Student: The target is a bacterial DUF4911 domain-containing protein: MVPTEKTKKFLLNKEGIGFFKAILESYEDVGVFSVLDGKKGLIEVIYPGCFEKDLLAIIDDMGRYALVFKEVDGD

The starting antibody Fv, numbered sequentially along each chain, is: VH: QVQLQQSGTELMRPGASVKISCKAFGYTSDPQEINWMKQRPGQGLDWIGYIFLDFDLKTNNRKFKGKATLTVDRSSSTAYMELSSLTSEDSAVYYCARLALEDQYFDYWGQGTLVTVSA VL: DIVLTQSPTYLAVSLGQRATISCRASESVIKYGNDFLHWYQQKPGQPPKLLIYRASNLASGIPARFSGSGSRTDFTLTINPVETDDVATYYCQQSAREPITFGSGTKLEIK

Folding the sequences together gives this model.
Amino acid sequence: MVPTEKTKKFLLNKEGIGFFKAILESYEDVGVFSVLDGKKGLIEVIYPGCFEKDLLAIIDDMGRYALVFKEVDGD
Amino acid sequence: QVQLQQSGTELMRPGASVKISCKAFGYTSDPQEINWMKQRPGQGLDWIGYIFLDFDLKTNNRKFKGKATLTVDRSSSTAYMELSSLTSEDSAVYYCARLALEDQYFDYWGQGTLVTVSA
Amino acid sequence: DIVLTQSPTYLAVSLGQRATISCRASESVIKYGNDFLHWYQQKPGQPPKLLIYRASNLASGIPARFSGSGSRTDFTLTINPVETDDVATYYCQQSAREPITFGSGTKLEIK
Repeated sequence: MVPTEKTKKFLLNKEGIGFFKAILESYEDVGVFSVLDGKKGLIEVIYPGCFEKDLLAIIDDMGRYALVFKEVDGD
Repeated sequence: QVQLQQSGTELMRPGASVKISCKAFGYTSDPQEINWMKQRPGQGLDWIGYIFLDFDLKTNNRKFKGKATLTVDRSSSTAYMELSSLTSEDSAVYYCARLALEDQYFDYWGQGTLVTVSA
Repeated sequence: DIVLTQSPTYLAVSLGQRATISCRASESVIKYGNDFLHWYQQKPGQPPKLLIYRASNLASGIPARFSGSGSRTDFTLTINPVETDDVATYYCQQSAREPITFGSGTKLEIK
């Protein structure tokens, strides 16, 4: 079975993008992200669907570091 | 520093559509998330949805899907809300407000636009 | 949807006394270890004005006689002492989950 690739967009404190990148990279195989607008703090995370729970748990945990995420839908 | 200025009072007939505006003034480095609220006389506030002035991102409360359409003119920093198929239930004051990204409260409000739908 | 239930609906308080307004959420409003529950004051013909953000933080320019307390689902706005300028309707509002919702409102009057 080929895992389904999913994407989510988030707005976060632009100053925290580098920190979140480092955190996400420390977790094996959870996902990658790209910066859609660094000045405004918009990012897109691409991840295997089977890791969605893990990704969201990582994001929730970022509150310990004063990173605030807002999931946004780019329809 | 930010100011939101809404268009004026609208007197409408049932079945018509109305488009009201919310123009943002002032510099900010934060994304400008413009939210819309409905308040009928003597009642509380209903959240309609939001649109960004900075991106092609928007969301409607399911309660208002098909009733309210949110659009933006980025060049003029103006958000619009169009109400379709007006009925007397749409008579209300409509507010635009900016959501503060970090604390998630509405920090700047427009003055409100009264929409009256009469038979 | 998170329903915010305010009590009382109407509150009459003598000048100089304490006013207490309750807001109860149908689900926790905690996000990232913080309560995303806010309080607003609204006078006729005006938009709401922020008083308290994230349960207990006093907004800039708001007198210290306003205070907020509570966590998770049960919140209180306190006005002590009540002054004539406080005649208004008060709303709680949550931003923890979409759709954003407001409480039903509490109208404060002076006896």

Tutor: Every structure and binding effect here is a computer prediction, not a measurement.

Student: Does VH K58→Q / VL K31→L reduce how well the binder holds onto the target?

Tutor: Yes, the predicted hold is reduced. Two lysines, in CDR-H2 and CDR-L1, give way to uncharged residues. Neither design has a reliable pose, so contacts can't explain the loss. The start remains the incumbent, the best design so far, on which each new variant is built.

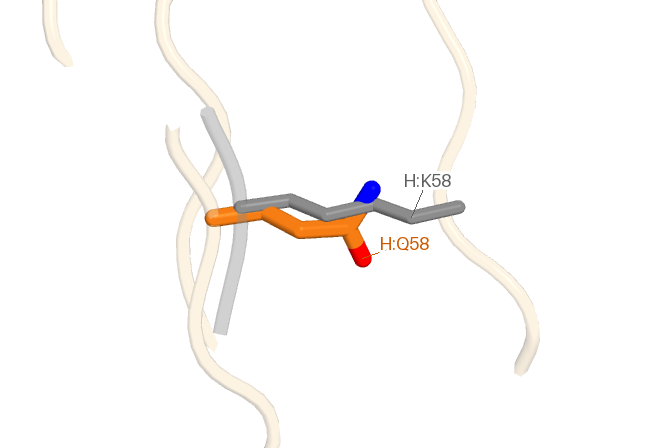
VH K58→Q, with the old binder laid onto the new pose, shows the old side chain in gray and the new in orange, with no target residue (otherwise blue) near enough to draw. The close-ups each come from a single predicted structure, whose polar contacts are dashed; some don't hold up in repeat predictions, and the text doesn't count them.

Student: What's the verdict on VH F52→L / VH D54→E?

Tutor: Neutral. Predicted binding is about the same, so the incumbent stays. Both CDR-H2 mutations are conservative, one staying hydrophobic and the other acidic, and the binder still can't be placed with confidence.

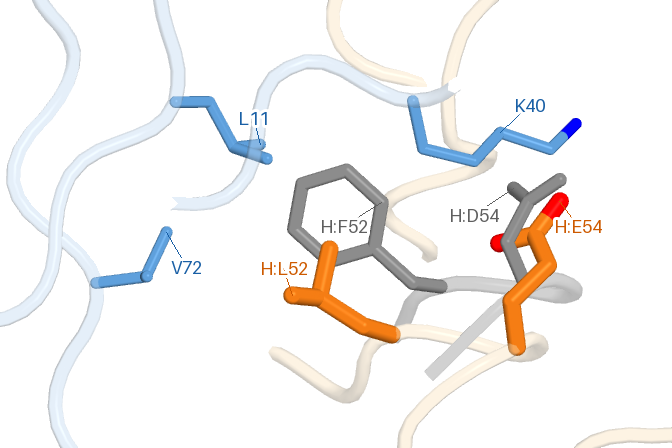
VH F52→L / VH D54→E is shown with target L11, K40 and V72.

Student: If the VH E33→D / VH F55→D variant were made, would it lose grip?

Tutor: Yes, its grip is expected to loosen. An acid in CDR-H1 shortens, and a ring in CDR-H2 becomes a charge. Losing hydrophobic surface could matter, but there is no dependable pose to check that against.

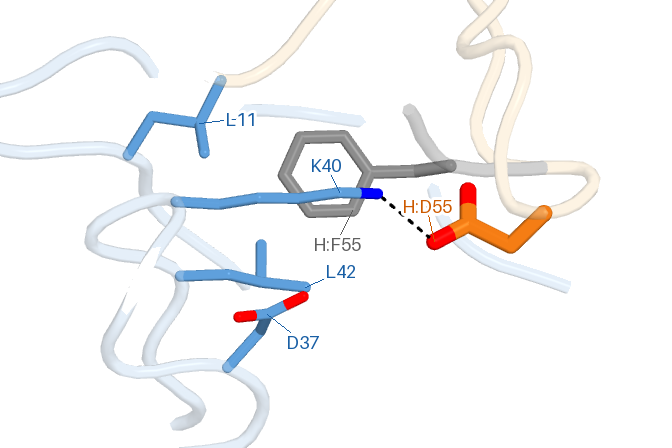
VH F55→D is shown with target L11, D37, K40 and L42.

Student: Does VH E33→D / VL K31→D weaken the hold?

Tutor: Yes, the computed hold is weaker. The same shortened acid now comes with a charge reversal in CDR-L1. The docking remains uncertain, and so does the cause.

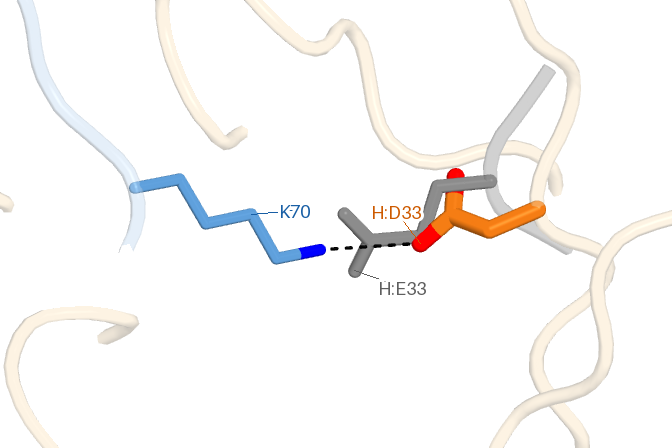
VH E33→D appears beside target K70.

Student: What's the verdict on VH P31→I / VH Y50→F?

Tutor: Unfavourable, with weaker predicted binding. CDR-H1 loses a proline's backbone constraint and CDR-H2 loses a hydroxyl, with no trustworthy contacts to say which matters. The start is still the incumbent.

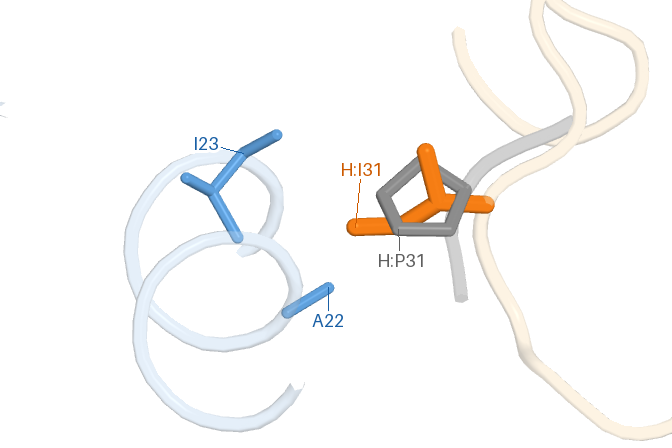
VH P31→I is shown with target A22 and I23, with the old binder laid onto the new pose.

Student: Would VL Y32→Q / VL G33→F lose grip on the target?

Tutor: No, its predicted grip tightens greatly, and a definite pose emerges. In CDR-L1, VL Q32 hydrogen-bonds to the backbone of target I59, L67 and F69, and rests against target D60, V68 and F69. VL F33 lies on the target's helix at D60 and R64.

Glutamine's amide can both donate and accept hydrogen bonds, which suits exposed backbone, while phenylalanine offers a broad surface that glycine lacks. Both plausibly help, though they arrive together. This variant becomes the incumbent.

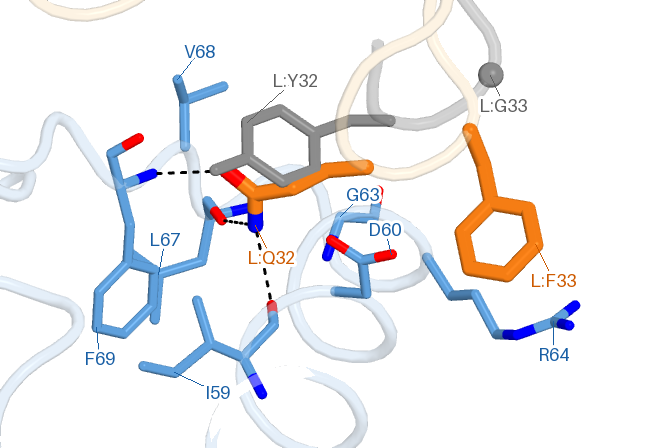
VL Y32→Q / VL G33→F is shown with target I59, D60, G63, R64, L67, V68 and F69.

Student: Does VH F55→Y / VL E98→T reduce the hold?

Tutor: Yes, the modelled hold is reduced, so neither is kept. VH F55 touches target L11, D37, K40 and L42, whereas tyrosine retains only the last two. In CDR-L3, VL E98 forms a salt bridge with target K70, and neutral threonine finds no lasting contact. Elsewhere, VH S29 gains a hydrogen bond to target K14 and VH L101 shifts from target L11 to L12, apparently without making up the loss.

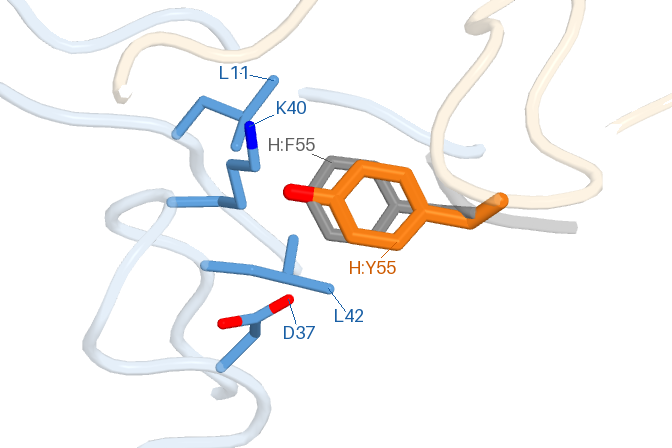
VH F55→Y appears with target L11, D37, K40 and L42.

Student: What's the verdict on VH E33→W / VH F55→R?

Tutor: Very unfavourable, with far weaker predicted binding and no reliable pose. Tryptophan can't replace the salt bridge from VH E33 to target K70. Arginine brings positive charge to where VH F55 lay against two target leucines and K40. Either could be responsible.

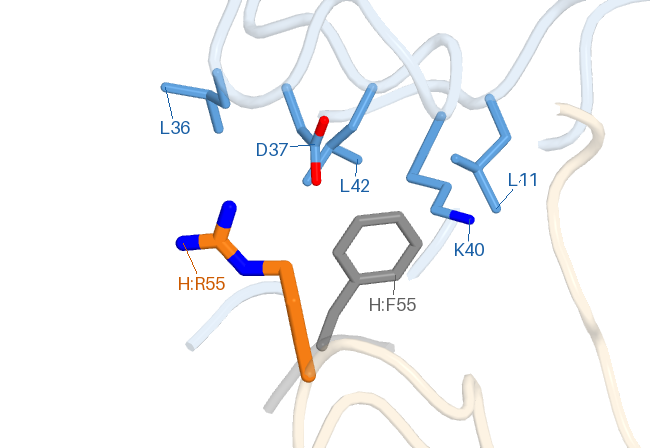
VH F55→R is shown with target L11, L36, D37, K40 and L42.

Student: If VH E33→Y / VL Q32→Y were made, would it lose grip?

Tutor: Yes, its grip is predicted to loosen sharply, and the pose becomes uncertain. The variant gives up both an acid paired with target K70 and the amide bonded to the target's backbone. VL F33 is still present, so that ring can't secure the pose through these changes.

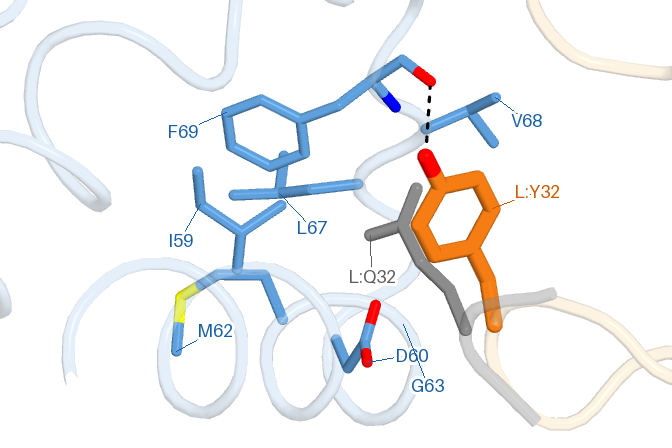
VL Q32→Y is shown with target I59, D60, M62, G63, L67, V68 and F69.

Student: Does VH P31→Y / VH Q104→D weaken the hold?

Tutor: Yes, the computed hold is much weaker, again with no clear placement. VH P31 nestles against target L11 and K40, while VH Q104, in CDR-H3, only grazes target K70. Tyrosine may disturb the shape of CDR-H1, or aspartate may be costly to shield from water. A nearby lysine doesn't guarantee that an acid pays off.

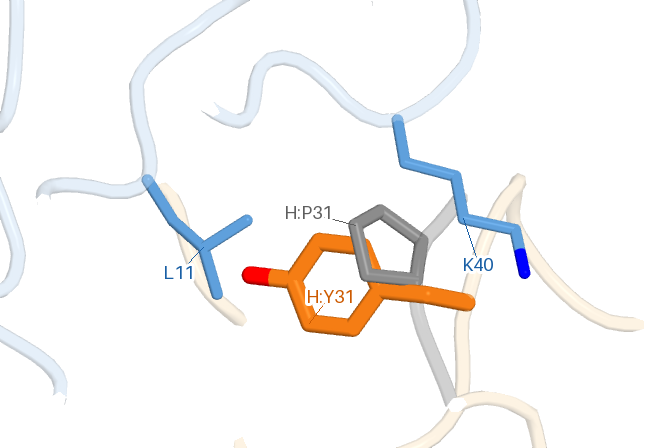
VH P31→Y appears beside target L11 and K40.

Student: What's the verdict on VH L57→I / VH L101→F?

Tutor: Favourable: predicted binding improves, and both mutations join the incumbent. VH I57 touches target L42 and V72, just as leucine does. In CDR-H3, VH L101 reaches only target L11, but phenylalanine spreads across L11, L12, N13 and V68. Wider coverage of this largely hydrophobic patch is a likely explanation, though the mutation isn't tested alone.

Nearby, VL F33 moves from target D60 to D61, VH E102 stops packing against target N13, and VL F36 leaves target V68.

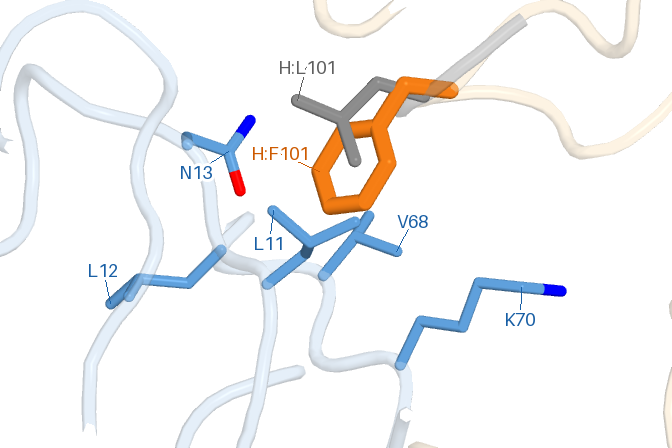
VH L101→F is shown with target L11, L12, N13, V68 and K70.

Student: Would VH P31→W / VH Y50→V lose grip?

Tutor: Yes, its modelled grip loosens greatly. Tryptophan keeps proline's contacts with target L11 and K40 and adds a hydrogen bond to that lysine's backbone, but the short valine loses tyrosine's contact with target K70. VH D30 trades its backbone hydrogen bond to target K40 for a salt bridge with target K14, and VH I57 leaves target L42. Although CDR-H3 gains some packing, the rearranged loops may fit less well overall.

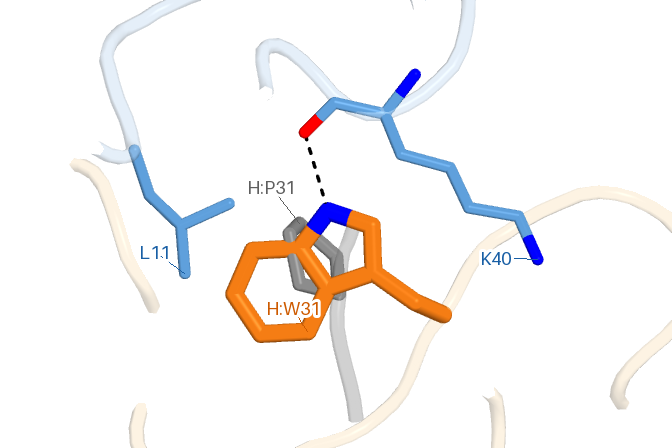
VH P31→W is shown with target L11 and K40.

Student: Does VH S29→Q / VL F33→E reduce the hold?

Tutor: Yes, the predicted hold is reduced. VH Q29 keeps serine's backbone hydrogen bond to target K40 and adds a bond to target K14. However, VL F33 lies against target D61 and R64, and glutamate merely brushes R64. The lost packing, perhaps with repulsion from that helix's aspartates, seems to outweigh the new bond.

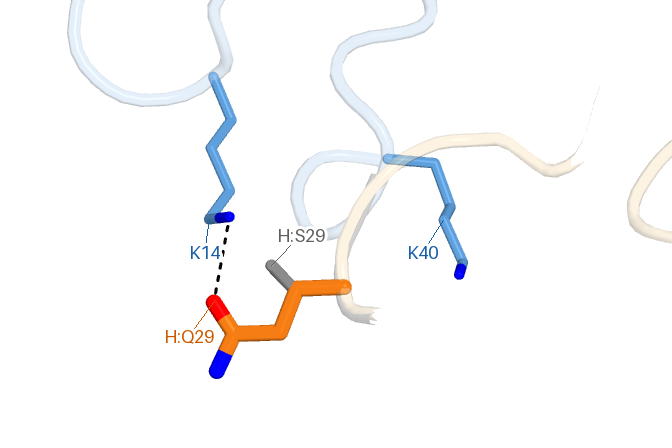
VH S29→Q appears with target K14 and K40.

Student: What's the verdict on VH P31→F / VL E98→D?

Tutor: Unfavourable, with weaker computed binding, so the incumbent stands. Phenylalanine still meets target L11 and K40, but VH S29 and D30 lose their backbone hydrogen bonds to that lysine, suggesting that proline helps shape the loop. VH F52 also leaves target V72. VL E98 only skims target K70 in this incumbent, and the shorter aspartate has no stable partner. Extra packing by VH F101 and VL F33 doesn't appear to compensate.

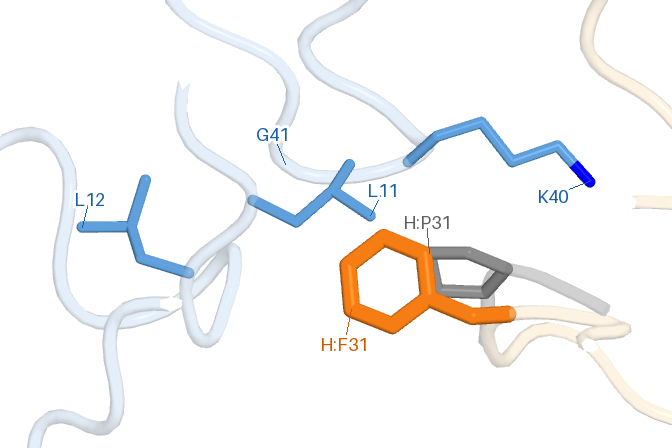
VH P31→F is shown with target L11, L12, K40 and G41.

Student: If VH F55→I / VH Q104→L were made, would it lose grip?

Tutor: No, its grip is expected to tighten, and it becomes the incumbent. The contacts don't readily explain why. VH I55 retains only target K40 from phenylalanine's wider footprint, and VH L104 grazes target K70 much as glutamine does. The benefit may be indirect: VH L99 now meets target K70 and VH E102 settles against target N13 and V68, although VH Y50 leaves target K70 and VH F101 leaves target N13.

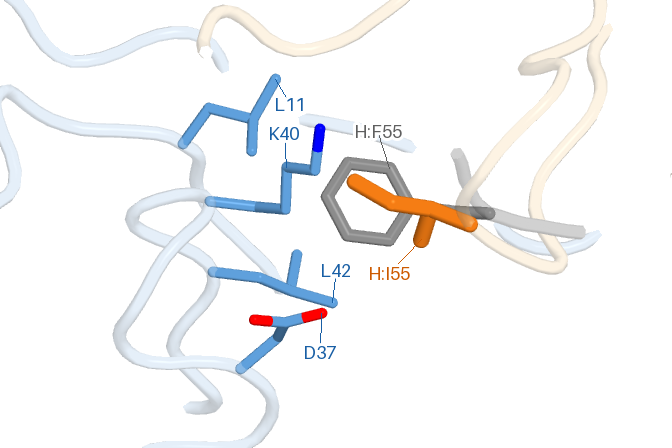
VH F55→I appears with target L11, D37, K40 and L42.

Student: Which design is best overall?

Tutor: That one, carrying VH F55→I / VH L57→I / VH L101→F / VH Q104→L / VL Y32→Q / VL G33→F. It is predicted to bind far better than the start, with moderate confidence in its interface. Its sequence is: VH: QVQLQQSGTELMRPGASVKISCKAFGYTSDPQEINWMKQRPGQGLDWIGYIFLDIDIKTNNRKFKGKATLTVDRSSSTAYMELSSLTSEDSAVYYCARLAFEDLYFDYWGQGTLVTVSA VL: DIVLTQSPTYLAVSLGQRATISCRASESVIKQFNDFLHWYQQKPGQPPKLLIYRASNLASGIPARFSGSGSRTDFTLTINPVETDDVATYYCQQSAREPITFGSGTKLEIK

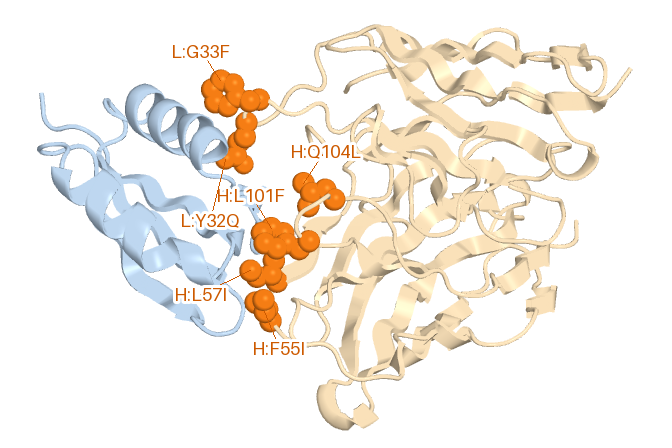
The final complex shows the target in pale blue and the binder in pale orange, with side chains that differ from the start as orange spheres.

Student: What does this target want from a binder?

Tutor: The predictions favour an amide at VL 32 to bond with the backbone of target I59, L67 and F69, and an aromatic ring at VL 33 against the helix around target R64. They favour hydrophobic cover for target L11, L42, V68 and V72, supplied by VH F101, F52 and I57, along with nonpolar residues at VH 55 and 104. Acids meet the target's lysines: VH E33 and VL E98 pair with target K70, and VH D54 with target K40. Proline at VH 31 seems to position the neighbouring backbone for target K40 as well.

The predictions argue against bulky replacements for that proline, shortening or removing the glutamates facing target K70, and charge at VH 55 or VL 33. Since the mutations all come in pairs, each preference at a single position remains an inference.